Engineer: What is the target, and where does the binder sit?

Analyst: It is a YaeQ family protein from Herpetosiphon. The site is mostly strands, with a short helical stretch and a loop. The structures and outcomes discussed here come from calculation, not experiment.

Engineer: The target sequence is: MALSATIYTINVDLANVDRNVYEQLELRVARQPSESAEYMLMRILAYCLEYTDGIAFTQGVAAGDEPAVWIRDLTGQVTGWFEVGAPDAERLHRGSKRAGRAAVYTHRDVTQVLGNFSGKSIYQAEQIPVYAFDRRFIENVANLIERRCDLGISVTEQQIYVEIAGQSLNSQIEEHRINN

The starting design, a helical minibinder of 70 residues, is: MAITDEALQRVMKAAAREFRRGELSYSDFREFAELMRDYHKAKRNGDPIDLDDLADRYRSNPRLRELLQR

This is the structural model for those sequences.
Amino acid sequence: MALSATIYTINVDLANVDRNVYEQLELRVARQPSESAEYMLMRILAYCLEYTDGIAFTQGVAAGDEPAVWIRDLTGQVTGWFEVGAPDAERLHRGSKRAGRAAVYTHRDVTQVLGNFSGKSIYQAEQIPVYAFDRRFIENVANLIERRCDLGISVTEQQIYVEIAGQSLNSQIEEHRINN
Amino acid sequence: MAITDEALQRVMKAAAREFRRGELSYSDFREFAELMRDYHKAKRNGDPIDLDDLADRYRSNPRLRELLQR
């Protein structure tokens, strides 16, 4: 008998000025028993920051060969592949090749994440952004997430602002590229 | 003077800059974002866009009115 995922219902009020995206979203997010709150938050942020029609959470690590978040077109073809954390290079290579567009969202040490890609074959590596988030910022926001909560997300000039549980937090999003 | 996509985007970008400088409250910035959401939703759904109502909401907020005049 396998342990079940915990379902979070998160109402997001999204204002991404940088991409001209303004949405009110109700997200149902399955958190696996082994999944940290920080990793779940990173999946939510990737979803929100890449929001467009066809975006979805996947089964992630449970499915083996799925990213954390993807975009599929109306035919079901994957057109966006978004990894969270510290994906291995082979995995990112296959995802980038399949979708034609990929990105990495991480709260891990970005120097180590980029170092793990060094000297590895990754399809169109130079076109894959690695978005790095301050670890303490992610920890602080993740500690406030509950199974049912409201989340305000605003992004302008690559600064992210989060409102949750009556608190306001903000941080810079760092954009890096893979040098192979 | 017609309200266009470009004018609304300019206003929102200006509001975001003012917010980052500490010259606009987060509450006012989020109000502007709400107007953009309503506008995008109406356009996406093919609903009639009440430009007079949008303009009135902008003009009734002193900070939005000031930004529209820049």

Step 1 is A16G, in the binder's first helix. How does it fare?

Analyst: Predicted binding is essentially unchanged. Ala16 rests against the target's Val17 and Thr156, whereas glycine makes a backbone hydrogen bond to Thr156. The binder's Lys13 picks up Val17, which may offset the lost methyl group. The starting design remains the running best.

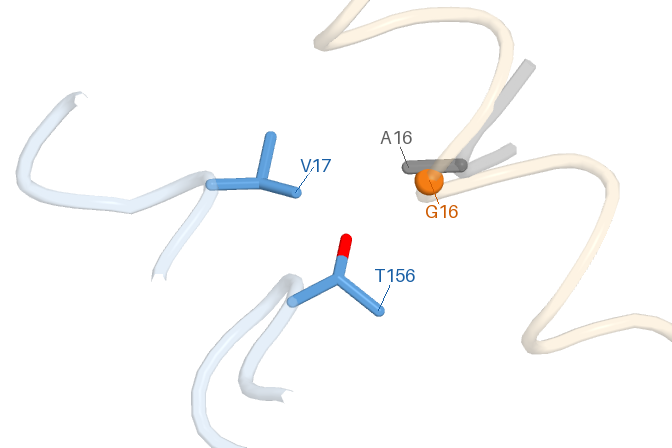
A16G beside the target's Val17 and Thr156, with the old side chain in gray, the new one in orange and target residues in blue. Dashes in these pictures mark polar contacts in a single prediction; the text counts only contacts that most of the models share.

Engineer: Step 2 pairs F29H with M36L, both in the second helix.

Analyst: The pair is computed to be strongly unfavorable and is dropped. Originally Phe29 lies against the target's Val17 and Ser154, and Met36 against its Tyr22. The variant has no reliable placement, so its contacts are unknown. A smaller, more polar ring may weaken the packing, but either replacement could be responsible.

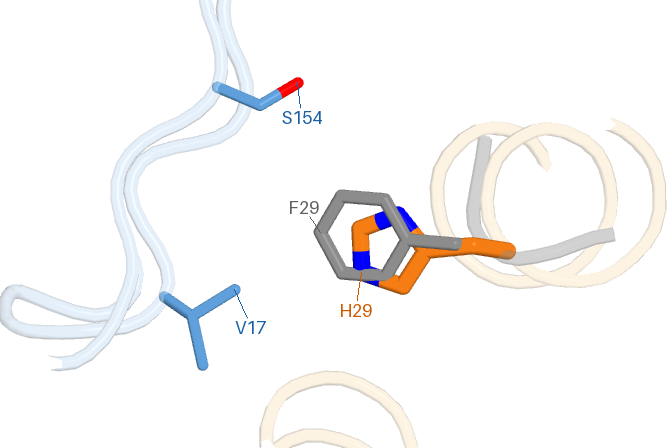
F29H, overlaid on the earlier design's pose, with the target's Val17 and Ser154.

Engineer: What about R30G and R37W, on that same helix, in step 3?

Analyst: They are predicted to diminish binding greatly and are not kept. Both arginines form salt bridges with the target's Asp13, and Arg30 also hydrogen-bonds to Ser154 and nearby backbone. Neither glycine nor tryptophan supplies that charge, and glycine can loosen a helix. These are only possible causes, since the variant cannot be positioned with confidence.

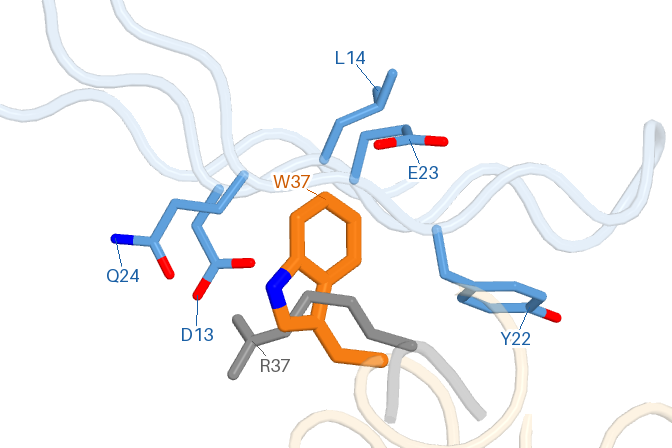
R37W, overlaid on the earlier design's pose, with the target's Asp13, Leu14, Tyr22, Glu23 and Gln24.

Engineer: Step 4 combines R17V in the first helix with F29Y.

Analyst: This variant is predicted to bind far more weakly and is discarded. The binder's Arg17 only grazes the target's Glu157, and valine makes no lasting contact. Tyr29 keeps Ser154 but loses the target's Val17, as does the binder's Ala16. The added hydroxyl may fit poorly, though the replacements are not separated.

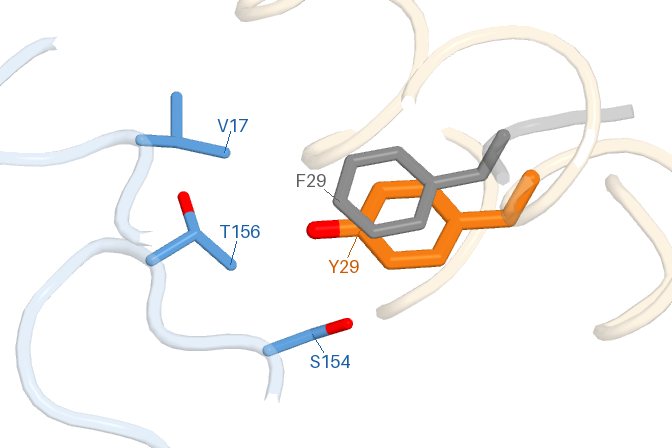
F29Y with the target's Val17, Ser154 and Thr156.

Engineer: And F29E alone, in step 5?

Analyst: It is heavily disfavored by the calculation, so the starting design stands. No dependable pose emerges. Glutamate puts a charge where the ring met the target's Val17 and Ser154. This isolates position 29, and a need for nonpolar packing there would also fit the histidine and tyrosine results.

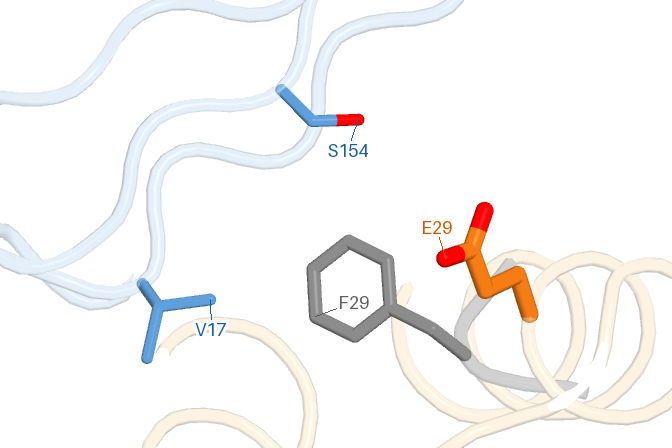
F29E, overlaid on the earlier design's pose, with the target's Val17 and Ser154.

Engineer: Step 6 makes F19L in the first helix and H40Q in the second.

Analyst: Together they are predicted to boost binding, and both enter the running best. Leu19 touches the target's Tyr161 as phenylalanine did, and the binder's Tyr26 now joins it. Like histidine, Gln40 contacts the target's Tyr22 and hydrogen-bonds to Asn20, but it also bonds to the Asn20 backbone. A flexible amide may suit that polar spot, although the credit cannot be divided.

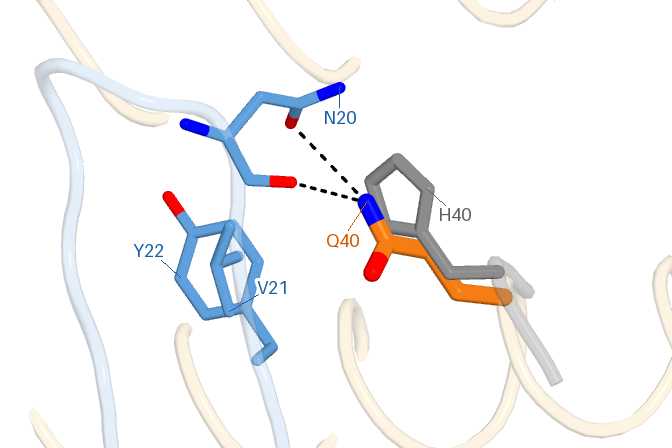
H40Q with the target's Asn20, Val21 and Tyr22.

Engineer: Step 7 tries R37M and Q40P, about a helical turn apart.

Analyst: Binding is predicted to be much weaker, and the running best stays. Met37 lies along the target's Asp13, Leu14, Tyr22 and Gln24 but cannot form arginine's salt bridge. Pro40 gives up the hydrogen bonds to Asn20 and the contact with Tyr22. Proline also disrupts helices, making it a plausible but unproven cause.

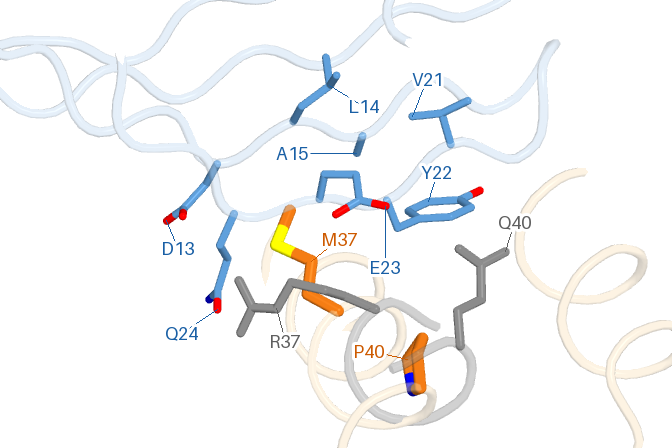
R37M and Q40P with the target's Asp13, Leu14, Ala15, Val21, Tyr22, Glu23 and Gln24.

Engineer: What does R20M, in the first helix, do in step 8?

Analyst: The design is predicted to bind more tightly and becomes the running best. Arg20 only skims the target's Glu157, Gln159 and Tyr161. Methionine settles against Thr156, Gln159, Ile160 and Tyr161, and its backbone hydrogen-bonds to Asn170. A flexible, uncharged chain probably fits this partly nonpolar surface better.

Other contacts shift too. The binder's Lys13 and Arg17 gain salt bridges to the target's Asp18 and Glu157, respectively, and Phe29 moves from the target's Val17 to Ala15.

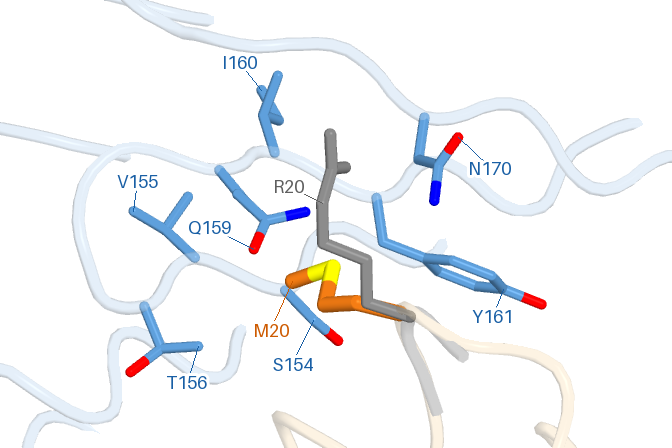
R20M, with the old binder overlaid on the new pose, beside the target's Ser154, Val155, Thr156, Gln159, Ile160, Tyr161 and Asn170.

Engineer: Step 9 has R21S in the first helix and A55V in the third.

Analyst: The calculation is indifferent to them, so neither is kept. Neither position engages the target consistently before or after, which probably explains why.

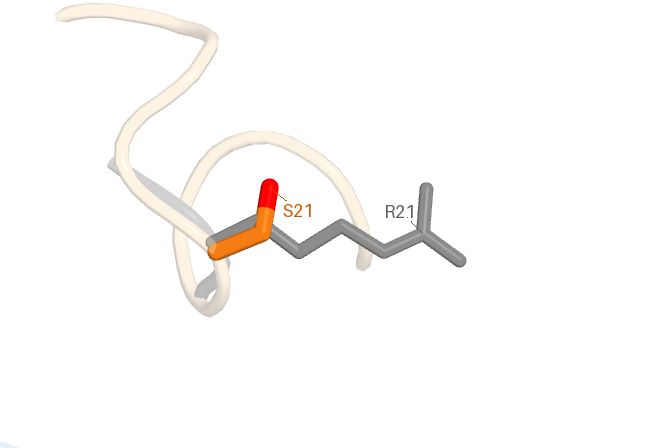
R21S, with no target residue near enough to be drawn.

Engineer: Step 10 brings A16G together with D28K, in the second helix.

Analyst: The pair is computed to be about neutral and is left out. Glycine retains only a faint touch of alanine's contact with the target's Thr156, and position 28 stays off the interface. The salt bridge from the binder's Lys13 to the target's Asp18 disappears, so it seems dispensable.

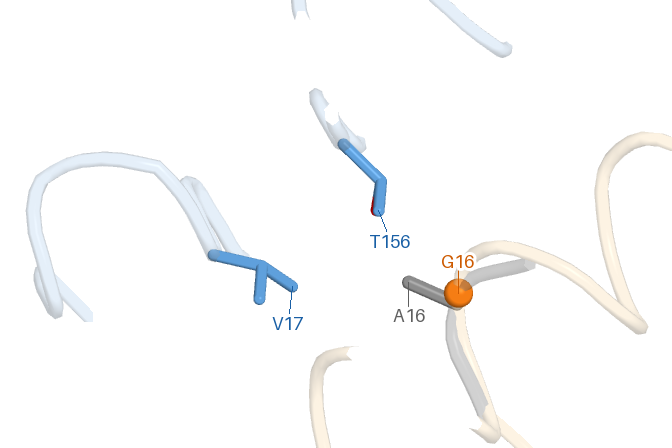
A16G with the target's Val17 and Thr156.

Engineer: How about Q9R in the first helix and A42G in the second, for step 11?

Analyst: They make no real difference to predicted binding, and the running best holds. Arg9 leans on the target's Asn20, which glutamine only brushes, but forms no salt bridge with this neutral partner. Position 42 has no regular target contact either way.

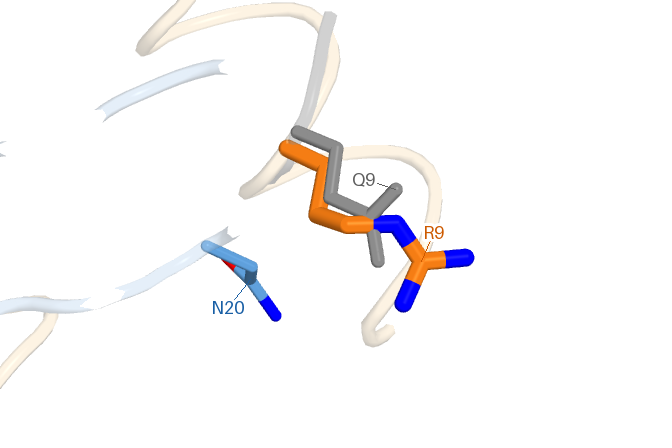
Q9R with the target's Asn20.

Engineer: Step 12 is R17M with M36R.

Analyst: The variant is predicted to bind about as tightly and is not adopted. Met17 still touches the target's Glu157 but loses the salt bridge. Arg36 keeps methionine's contact with Tyr22 and adds a hydrogen bond to Asn20. Gains and losses may cancel, or both may be minor.

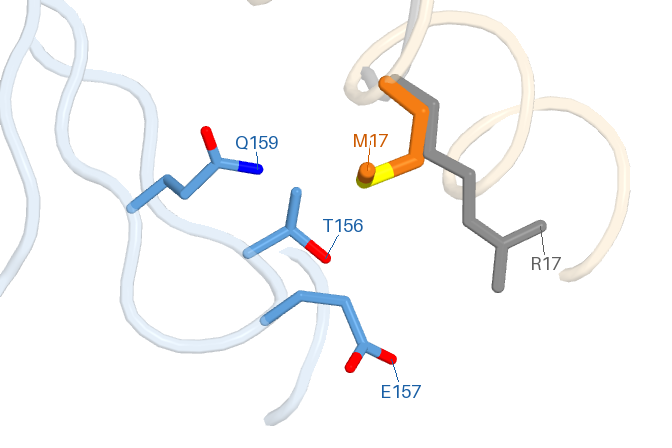
R17M with the target's Thr156, Glu157 and Gln159.

Engineer: And R37N by itself, in step 13?

Analyst: It is neither favored nor disfavored, so arginine stays. In the running best, Arg37 lies along the target's Tyr22, Glu23 and Gln24 without its earlier salt bridge. The shorter asparagine still touches Tyr22 and hydrogen-bonds to its backbone. A positive charge here appears unnecessary in this design.

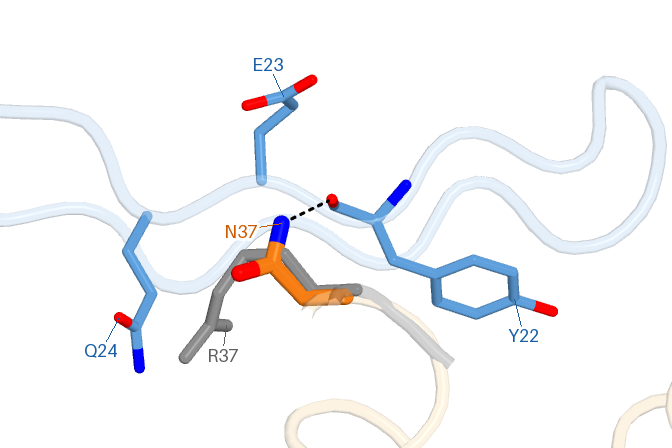
R37N with the target's Tyr22, Glu23 and Gln24.

Engineer: Step 14 places two glutamines on the second helix, R30Q and A33Q.

Analyst: Predicted binding holds level, and neither is carried forward. Arg30 by now only grazes the target's Asp13, while Gln30 hydrogen-bonds to it. Gln33 makes fuller contact with the target's Ala15 than alanine does. The contacts do not explain why these additions bring no gain.

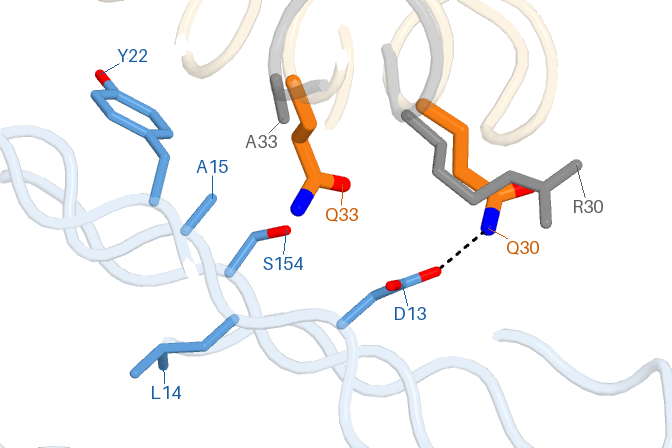
A33Q and R30Q with the target's Asp13, Leu14, Ala15, Tyr22 and Ser154.

Engineer: What happens in step 15, with Q9S and A16K?

Analyst: These are computed to be highly unfavorable and are dropped. Ser9 loses glutamine's light touch on the target's Asn20. Lys16 reaches beyond alanine's contact with Thr156, touching Ser154 and hydrogen-bonding to Thr156 and the Gln159 backbone. However, the binder's Met20 loses Ile160 and its backbone bond to Asn170. The long lysine may crowd its neighbor, though the serine could contribute.

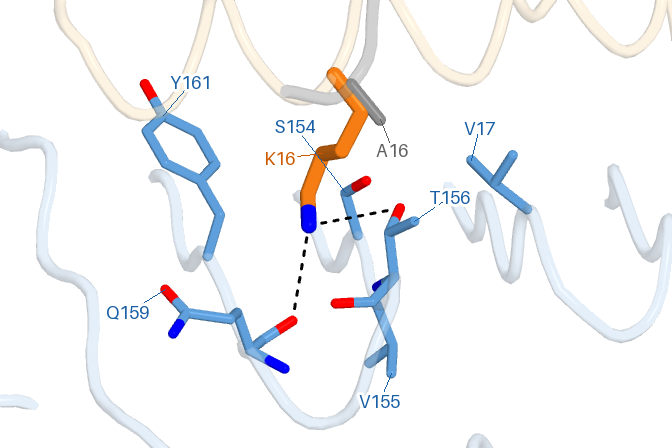
A16K with the target's Val17, Ser154, Val155, Thr156, Gln159 and Tyr161.

Engineer: Step 16 is Y26N, in the second helix.

Analyst: The computed effect is negligible, so tyrosine stays. Asparagine touches the same target residues, Tyr161 and Glu163, and the binder's Arg37 regains its salt bridge to Asp13. The aromatic ring does not seem essential here.

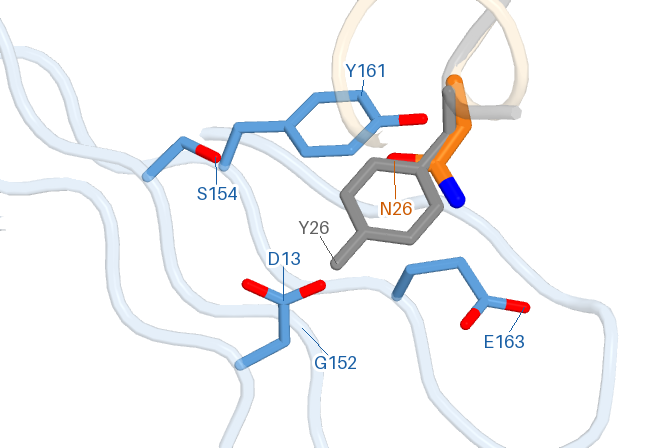
Y26N with the target's Asp13, Gly152, Ser154, Tyr161 and Glu163.

Engineer: Which design is best overall?

Analyst: The one from step 8, carrying F19L, R20M and H40Q. It is predicted to bind more tightly than the start, and its interface is modelled with confidence. Its sequence is: MAITDEALQRVMKAAARELMRGELSYSDFREFAELMRDYQKAKRNGDPIDLDDLADRYRSNPRLRELLQR

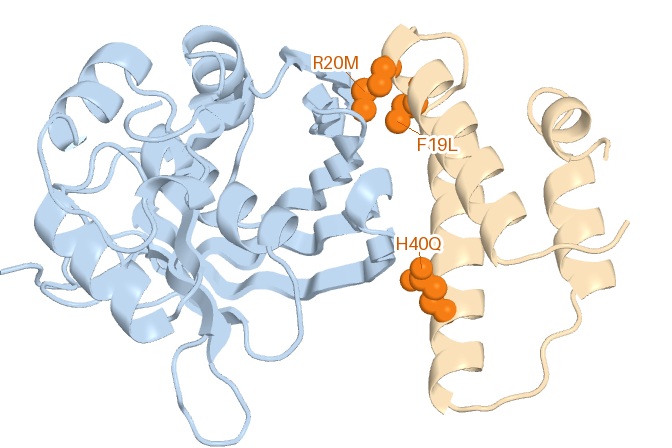
The final complex, with the target in pale blue, the binder in pale orange and side chains that differ from the start as orange spheres.

Engineer: So what does this target want from a binder?

Analyst: The predictions favor nonpolar packing against its strands, with hydrogen bonds toward one end. The clearest cases are the binder's Met20, against the target's Thr156, Gln159, Ile160 and Tyr161, and Phe29, against Ala15 and Ser154. Leu19 beside Tyr161 and Gln40 bonding to Asn20 are favored as a pair. The binder's Met12, Met36 and Arg37 cover the target's Tyr22.

A small residue seems to suit binder position 16. Positions 26 and 37 accept asparagine, and extra polar contacts at 30 or 36 bring no clear predicted gain. The calculations argue against glutamate at 29. With less certainty, because these came in pairs, they also argue against histidine or tyrosine at 29, lysine at 16, proline at 40, and glycine at 30 combined with tryptophan at 37.